# Fitting a two-helix minibinder to a bacterial purine nucleoside phosphorylase

How does a small protein cover a surface where greasy patches, charged side chains and bare backbone lie side by side? That is the problem posed by this site on a bacterial purine nucleoside phosphorylase. A helical stretch mixes proline, alanine and leucine with glutamate and lysine, and beside it runs a glycine-containing loop.

Target sequence: MDKILVSACLMGAKVRYDGRDNLLEHPALQRWKAQGRLLMVCPESLGGLPTPRPPAETQSRFPILVTTREGDDVTPEFLAGAEATLKLAKQHSVCCALMKSRSPSCGNTQIYDGSFSGTLTEAPGVAADELIRNGIPVFNEHQLEELIRFVEAQTEAA

Starting binder, 66 residues: DEERRRRELLEELELKFEGFELMVEFWLRRLRSGGMSPEERRKLARRFIRYVERDIAEMREIAREL

Modelled complex:
Amino acid sequence: MDKILVSACLMGAKVRYDGRDNLLEHPALQRWKAQGRLLMVCPESLGGLPTPRPPAETQSRFPILVTTREGDDVTPEFLAGAEATLKLAKQHSVCCALMKSRSPSCGNTQIYDGSFSGTLTEAPGVAADELIRNGIPVFNEHQLEELIRFVEAQTEAA
Amino acid sequence: DEERRRRELLEELELKFEGFELMVEFWLRRLRSGGMSPEERRKLARRFIRYVERDIAEMREIAREL
């Protein structure tokens, strides 16, 4: 049974930079959890970042540079987390991912632009980009119906 | 329920072990890469050691509940 990678904060893990969660309650998620289908990860924690931690935003994508507001370079941790996330996804036969929107690691279509001003840019987070480029589609918490349809289509094809 | 909780803790621990292995692989590769000053290399090694210590502490916490 193919697994679904999920940002741990969406399942209630208190791994946000400020120590909170982003708990998402939905019957499909509870069902998949009961079936043992969820691989719950936080790429930033997996890459070594503590909780709590200063917020970070992507300053550049070519090359990747991620810093805190104070200018601390956390790029190595973000890269480590992204690589580990992809490798775990492959090892556990992950078919798709549900990741937190706008996160510098997990955002699938938008991230903050590095100005720490609440301004968004059209780009993926570091871990989400790694998954997408390797053929693992990434949905966010506002795309649950699309995710459900994708998962159901995968089951029928099997 | 106690058996389900124990199974979930073991799965969590296994995932922590898998993540730890991947983290070690990444940071070792980075330490071996060229282009760093000796000071930058030392800073990188100290960052890695902190992450190892944190991971071990988390693993102990999970194991304590088994």

All structures and binding effects described here come from computation, with no measurement behind them.

The binder's first helix lays L15, L22, F26 and W27 across the target, from L39 and L88 at one end of the site to P76 at the other. Its second helix brings R47 and Y51 to the target's E77, and R54 to the loop around G48. Each variant makes one or more swaps in the template, meaning the best design so far. Swaps always refer to binder residues.

## The two ends of the site

The first variant, E18H, has lower predicted affinity than the starting template. E18, on the first helix, rests against the target's L88 and hydrogen-bonds to H92. Histidine keeps the L88 contact but touches and bonds to the target's Q91 instead. Perhaps a carboxylate paired with H92 is worth more than this new polar link.

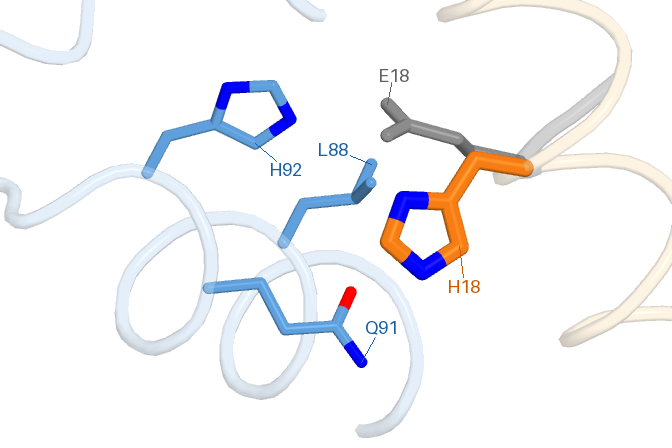
E18H beside target L88, Q91 and H92, with the old side chain in gray, the new one in orange and target residues in blue. Dashes in these pictures mark polar contacts in a single prediction; a bond that most other predictions lack is treated as absent in the text.

E18I/W27H/R47N/Y51F is far inferior by the score, and the binder cannot be placed reliably. In the template, R47 forms a salt bridge with the target's E77 and a hydrogen bond to the backbone of D73, while Y51 also bonds to E77. The variant removes these polar groups and the carboxylate of E18, and shrinks the ring lying on target P76. Any of these losses could matter.

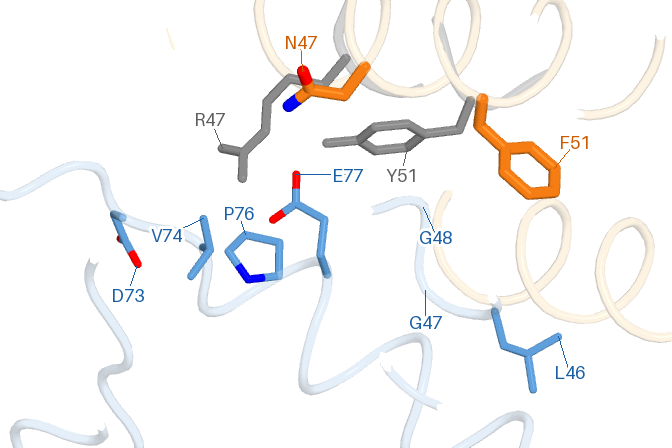
R47N and Y51F, with the variant laid onto the template's pose, near target L46, G47, G48, D73, V74, P76 and E77.

With R47V alone, predicted affinity is much lower. Arginine reaches from the second helix past the target's P76 to engage both D73 and E77. Valine has neither the length nor the polar groups for this, which probably explains why no dependable binding arrangement emerges.

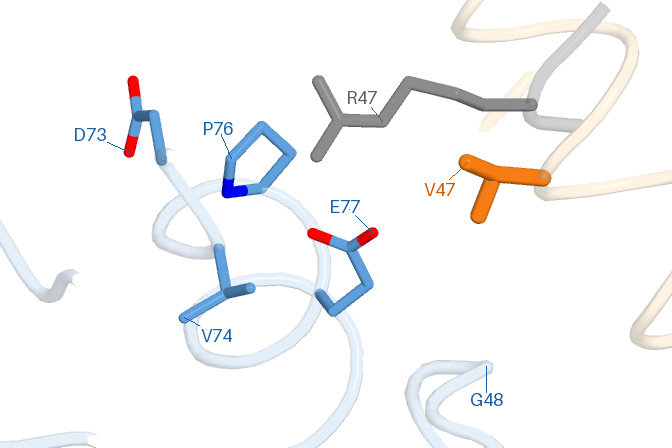
R47V with target G48, D73, V74, P76 and E77.

## Along the target's helical face

W27F/E40Y gives higher predicted affinity and becomes the template. Tryptophan at position 27 touches the target's P76 and E77, and phenylalanine keeps both while adding A80. On the second helix, Y40 just grazes P76 where glutamate had no steady contact, and the binder's L44 now settles against that proline too. The smaller ring may let the helices sit more snugly, though the two swaps cannot be judged separately.

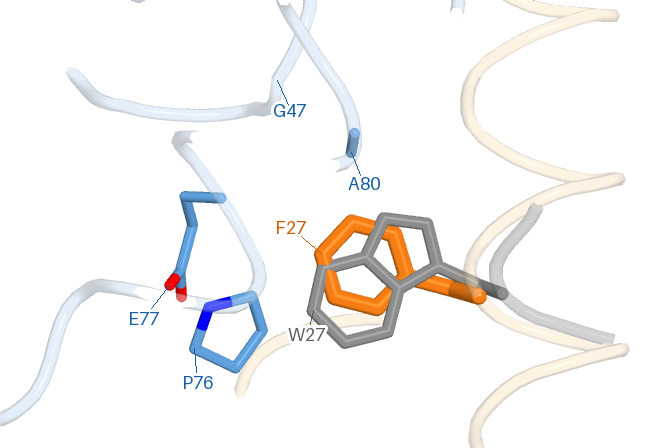
W27F among target G47, P76, E77 and A80.

Next comes L22F/R30I, which is far inferior by the score. In the template, L22 sits among the target's A84, K87 and L88, and R30 lies on P76. The variant binds in a different modelled orientation, with F22 against target K14 and I30 against L88. One reading is that a rigid ring does not fit the space leucine occupies, but the isoleucine may contribute as well.

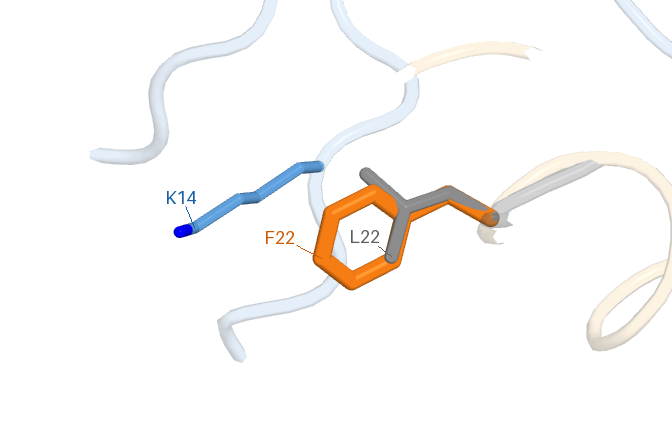
L22F near target K14, with the old binder laid onto the new pose.

Predicted affinity is also much lower for E18F/M23T/E25D/F26Y, whose position on the target is uncertain. M23 and E25 only brush the target in the template, whereas E18 bonds to H92 and F26 covers L79, A80 and E83. Losing that bond or bringing a hydroxyl onto a largely nonpolar patch could each be costly.

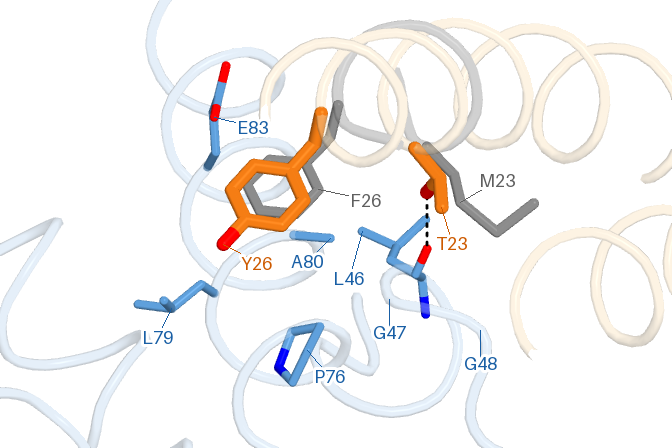
F26Y and M23T with target L46, G47, G48, P76, L79, A80 and E83.

The combination L22F/F27W/R30L/E53K scores as far inferior to the template. It again puts a ring in place of the leucine on the target's A84, restores the tryptophan that lacked the A80 contact, and changes a neighbor of P76. The binder's E53 has no steady contact to lose. With no trustworthy structure the cause stays open, although L22F has now appeared in two large setbacks.

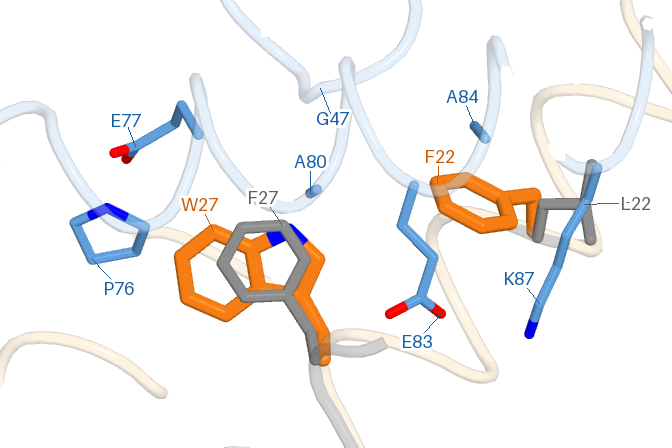
L22F and F27W, with the variant laid onto the template's pose, beside target G47, P76, E77, A80, E83, A84 and K87.

E18L/L22V/F26M/R29Y sends predicted affinity far lower, and no clear placement is found. Four contacts on the first helix change together. The groups that bond to the target's H92 and pair with E83 disappear, valine offers less reach toward A84, and flexible methionine replaces the flat ring over L79 and A80. Their separate costs are unknown.

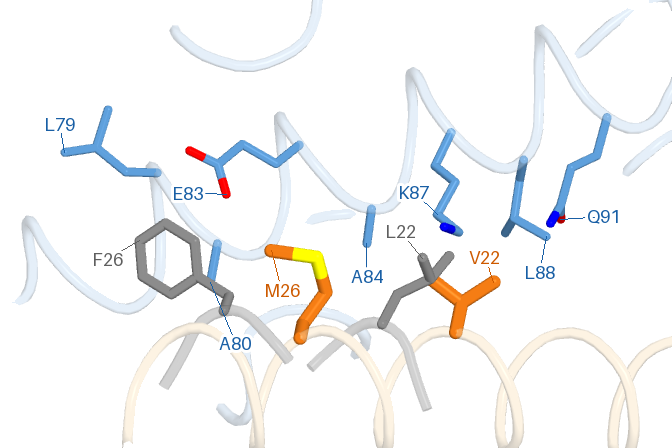
F26M and L22V against target L79, A80, E83, A84, K87, L88 and Q91.

## Behind the interface and at its charged rim

F48L is superior by the score and is carried into the template. Neither side chain at this second-helix position makes steady contact with the target. The visible gain is elsewhere, as the binder's M23 now rests against G47 in the target's loop. A smaller residue may adjust how the two helices pack together and so improve the fit indirectly.

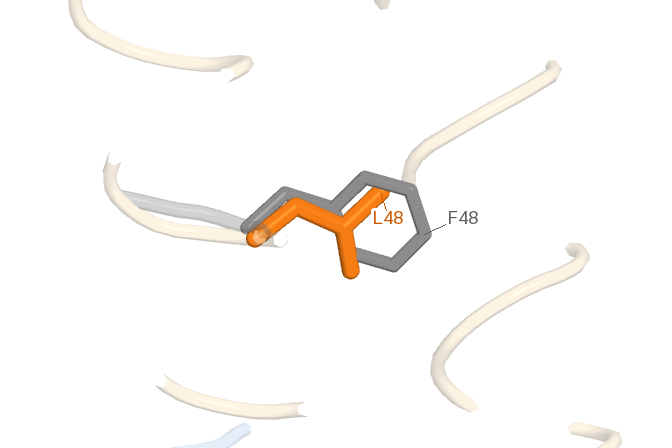
F48L, with no target residue close enough to be drawn.

For R29V/R30Q, predicted affinity is much lower, and the complex is poorly defined. The template's R29 forms a salt bridge with target E83, despite lying near the like-charged K87, and R30 leans on P76. The lost salt bridge is a plausible cause, but the variant also puts a shorter polar side chain by the proline and removes two positive charges at once.

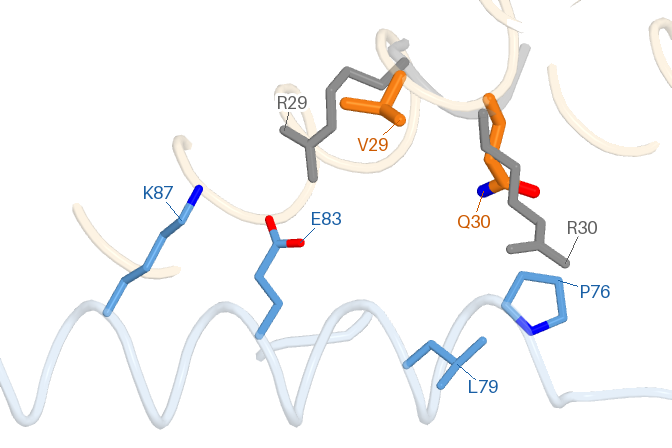
R29V and R30Q, with the variant laid onto the template's pose, near target P76, L79, E83 and K87.

I49V leaves predicted affinity essentially unchanged, so the template keeps isoleucine. Neither residue has a lasting contact with the target, and trimming one carbon from this part of the second helix appears to matter little.

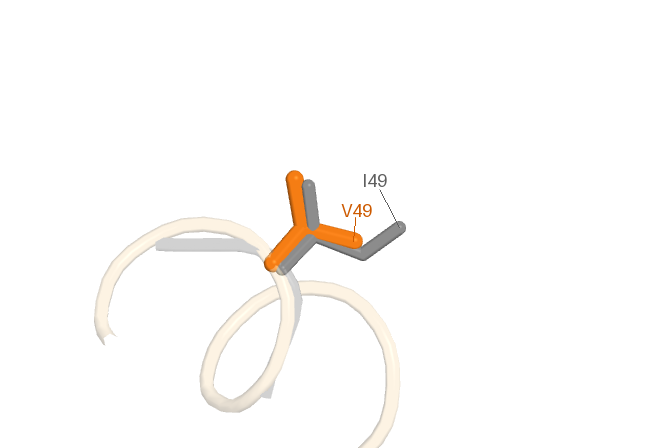
I49V, with no target residue near enough to show.

## Between the glycine loop and the target's P76

The single swap Y51F is far inferior by the score. Phenylalanine still lies against the target's G48 and E77, but without the hydroxyl it cannot hydrogen-bond to E77. On the other helix, M23 loses its contact with target G47 and R30 loses P76. This suggests that a large ring here benefits from a polar tip to pair with the carboxylate and keep the binder seated.

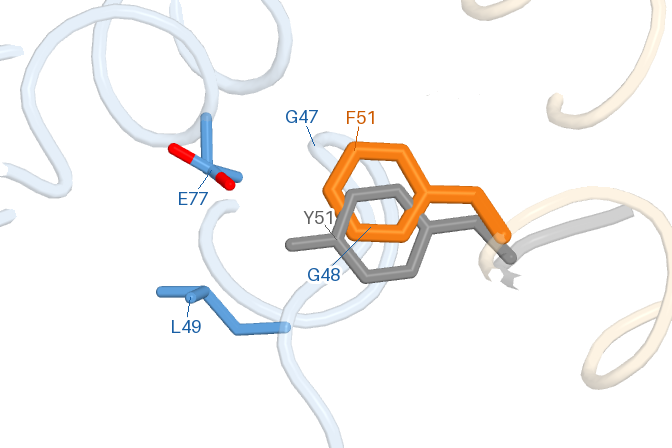
Y51F with target G47, G48, L49 and E77.

L15P/M23R/F26V/R54H has much lower predicted affinity and no reliable bound structure. Proline tends to disrupt helices, and here it replaces a leucine touching the target's L39 and L88. The other swaps bring a charge to the G47 contact, shrink the cover over L79 and A80, and remove the arginine that bonds to the target backbone at G48 and L49. No single swap can be blamed.

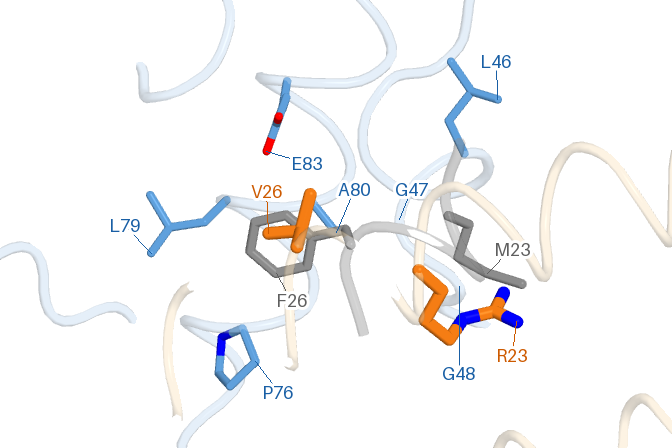
F26V and M23R near target L46, G47, G48, P76, L79, A80 and E83.

With D1G/F20L/R30L/K43E, predicted affinity is higher, and all four swaps enter the template. Only position 30 touches the target steadily, meeting P76 both before and after. Leucine is a natural partner for proline's nonpolar ring, but the contacts do not explain the gain, and the other three swaps may help through the binder's own packing or charge.

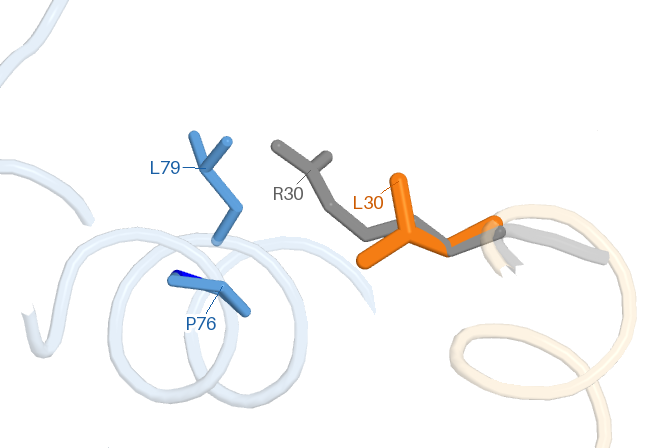
R30L beside target P76 and L79.

R47V, tried on this updated template, is again far inferior by the score. Valine cannot reproduce arginine's bond to the target's D73 backbone or its salt bridge with E77, and the binder once more has no well-defined position. The intervening gains do not seem to make that arginine dispensable.

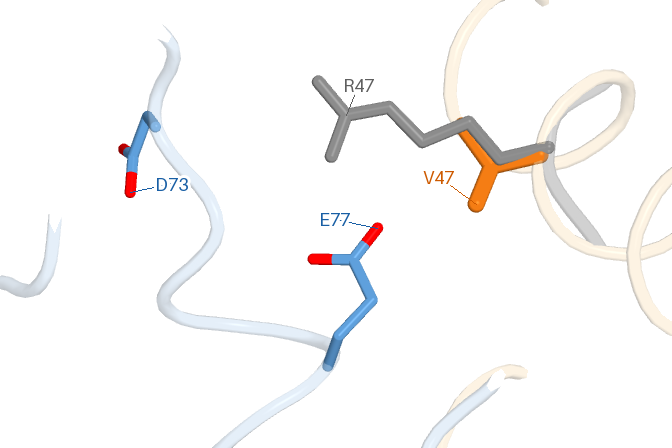
R47V, with the variant laid onto the template's pose, near target D73 and E77.

E11D/F27W/M36L/Y51A comes out about level in predicted affinity, and the template stays. Binder positions 11 and 36 have no steady target contact in either form. A51 still touches the target's G48 but loses E77, while W27 gives up A80 and gains a hydrogen bond to the backbone of G47. The binder's E18 and L44 also lose their packing against L88 and P76, respectively.

This is a striking contrast with Y51F. Alanine may leave room for tryptophan to make a compensating bond, or let water reach the target's E77 where phenylalanine would shield it. Either way, tyrosine appears replaceable when other positions change with it.

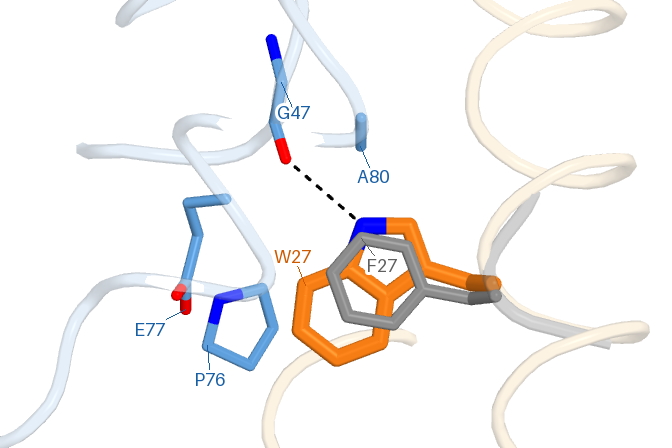
F27W among target G47, P76, E77 and A80.

## The interface as a whole

The best design carries D1G/F20L/W27F/R30L/E40Y/K43E/F48L, and its predicted affinity is far higher than that of the starting binder. Its interface is modelled with confidence.

Final binder: GEERRRRELLEELELKFEGLELMVEFFLRLLRSGGMSPEYRRELARRLIRYVERDIAEMREIAREL

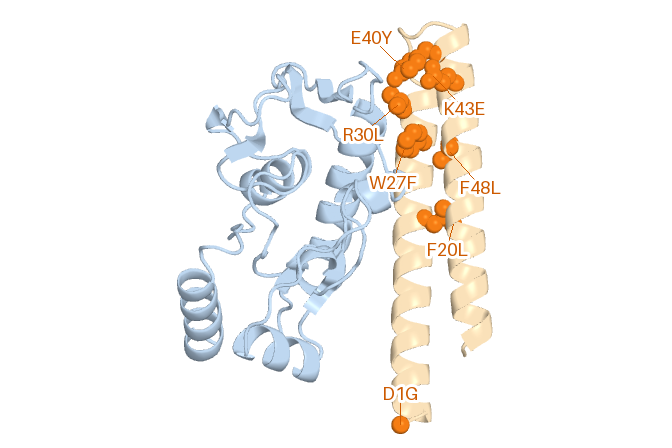
The final complex, with the target in pale blue, the binder in pale orange and side chains that differ from the start as orange spheres.

The predictions favor a nonpolar stripe along the binder's first helix: L15 on the target's L39 and L88, L22 by A84, F26 over L79 and A80, and M23 against G47. Binder residues F27, L30 and L44 gather around the target's P76. Much of this evidence comes from combined swaps, whereas leucine at binder position 48, behind the contact surface, is favored over phenylalanine on its own.

Around that stripe, they favor polar side chains with specific target partners: E18 for H92, R29 for E83, R54 for the G48 backbone, Y51 for E77, and especially R47 for both D73 and E77. They argue against valine at binder position 47, histidine at 18 and removing only the hydroxyl at 51. More tentatively, they also discourage an aromatic ring at 22 and giving up the salt bridge at 29.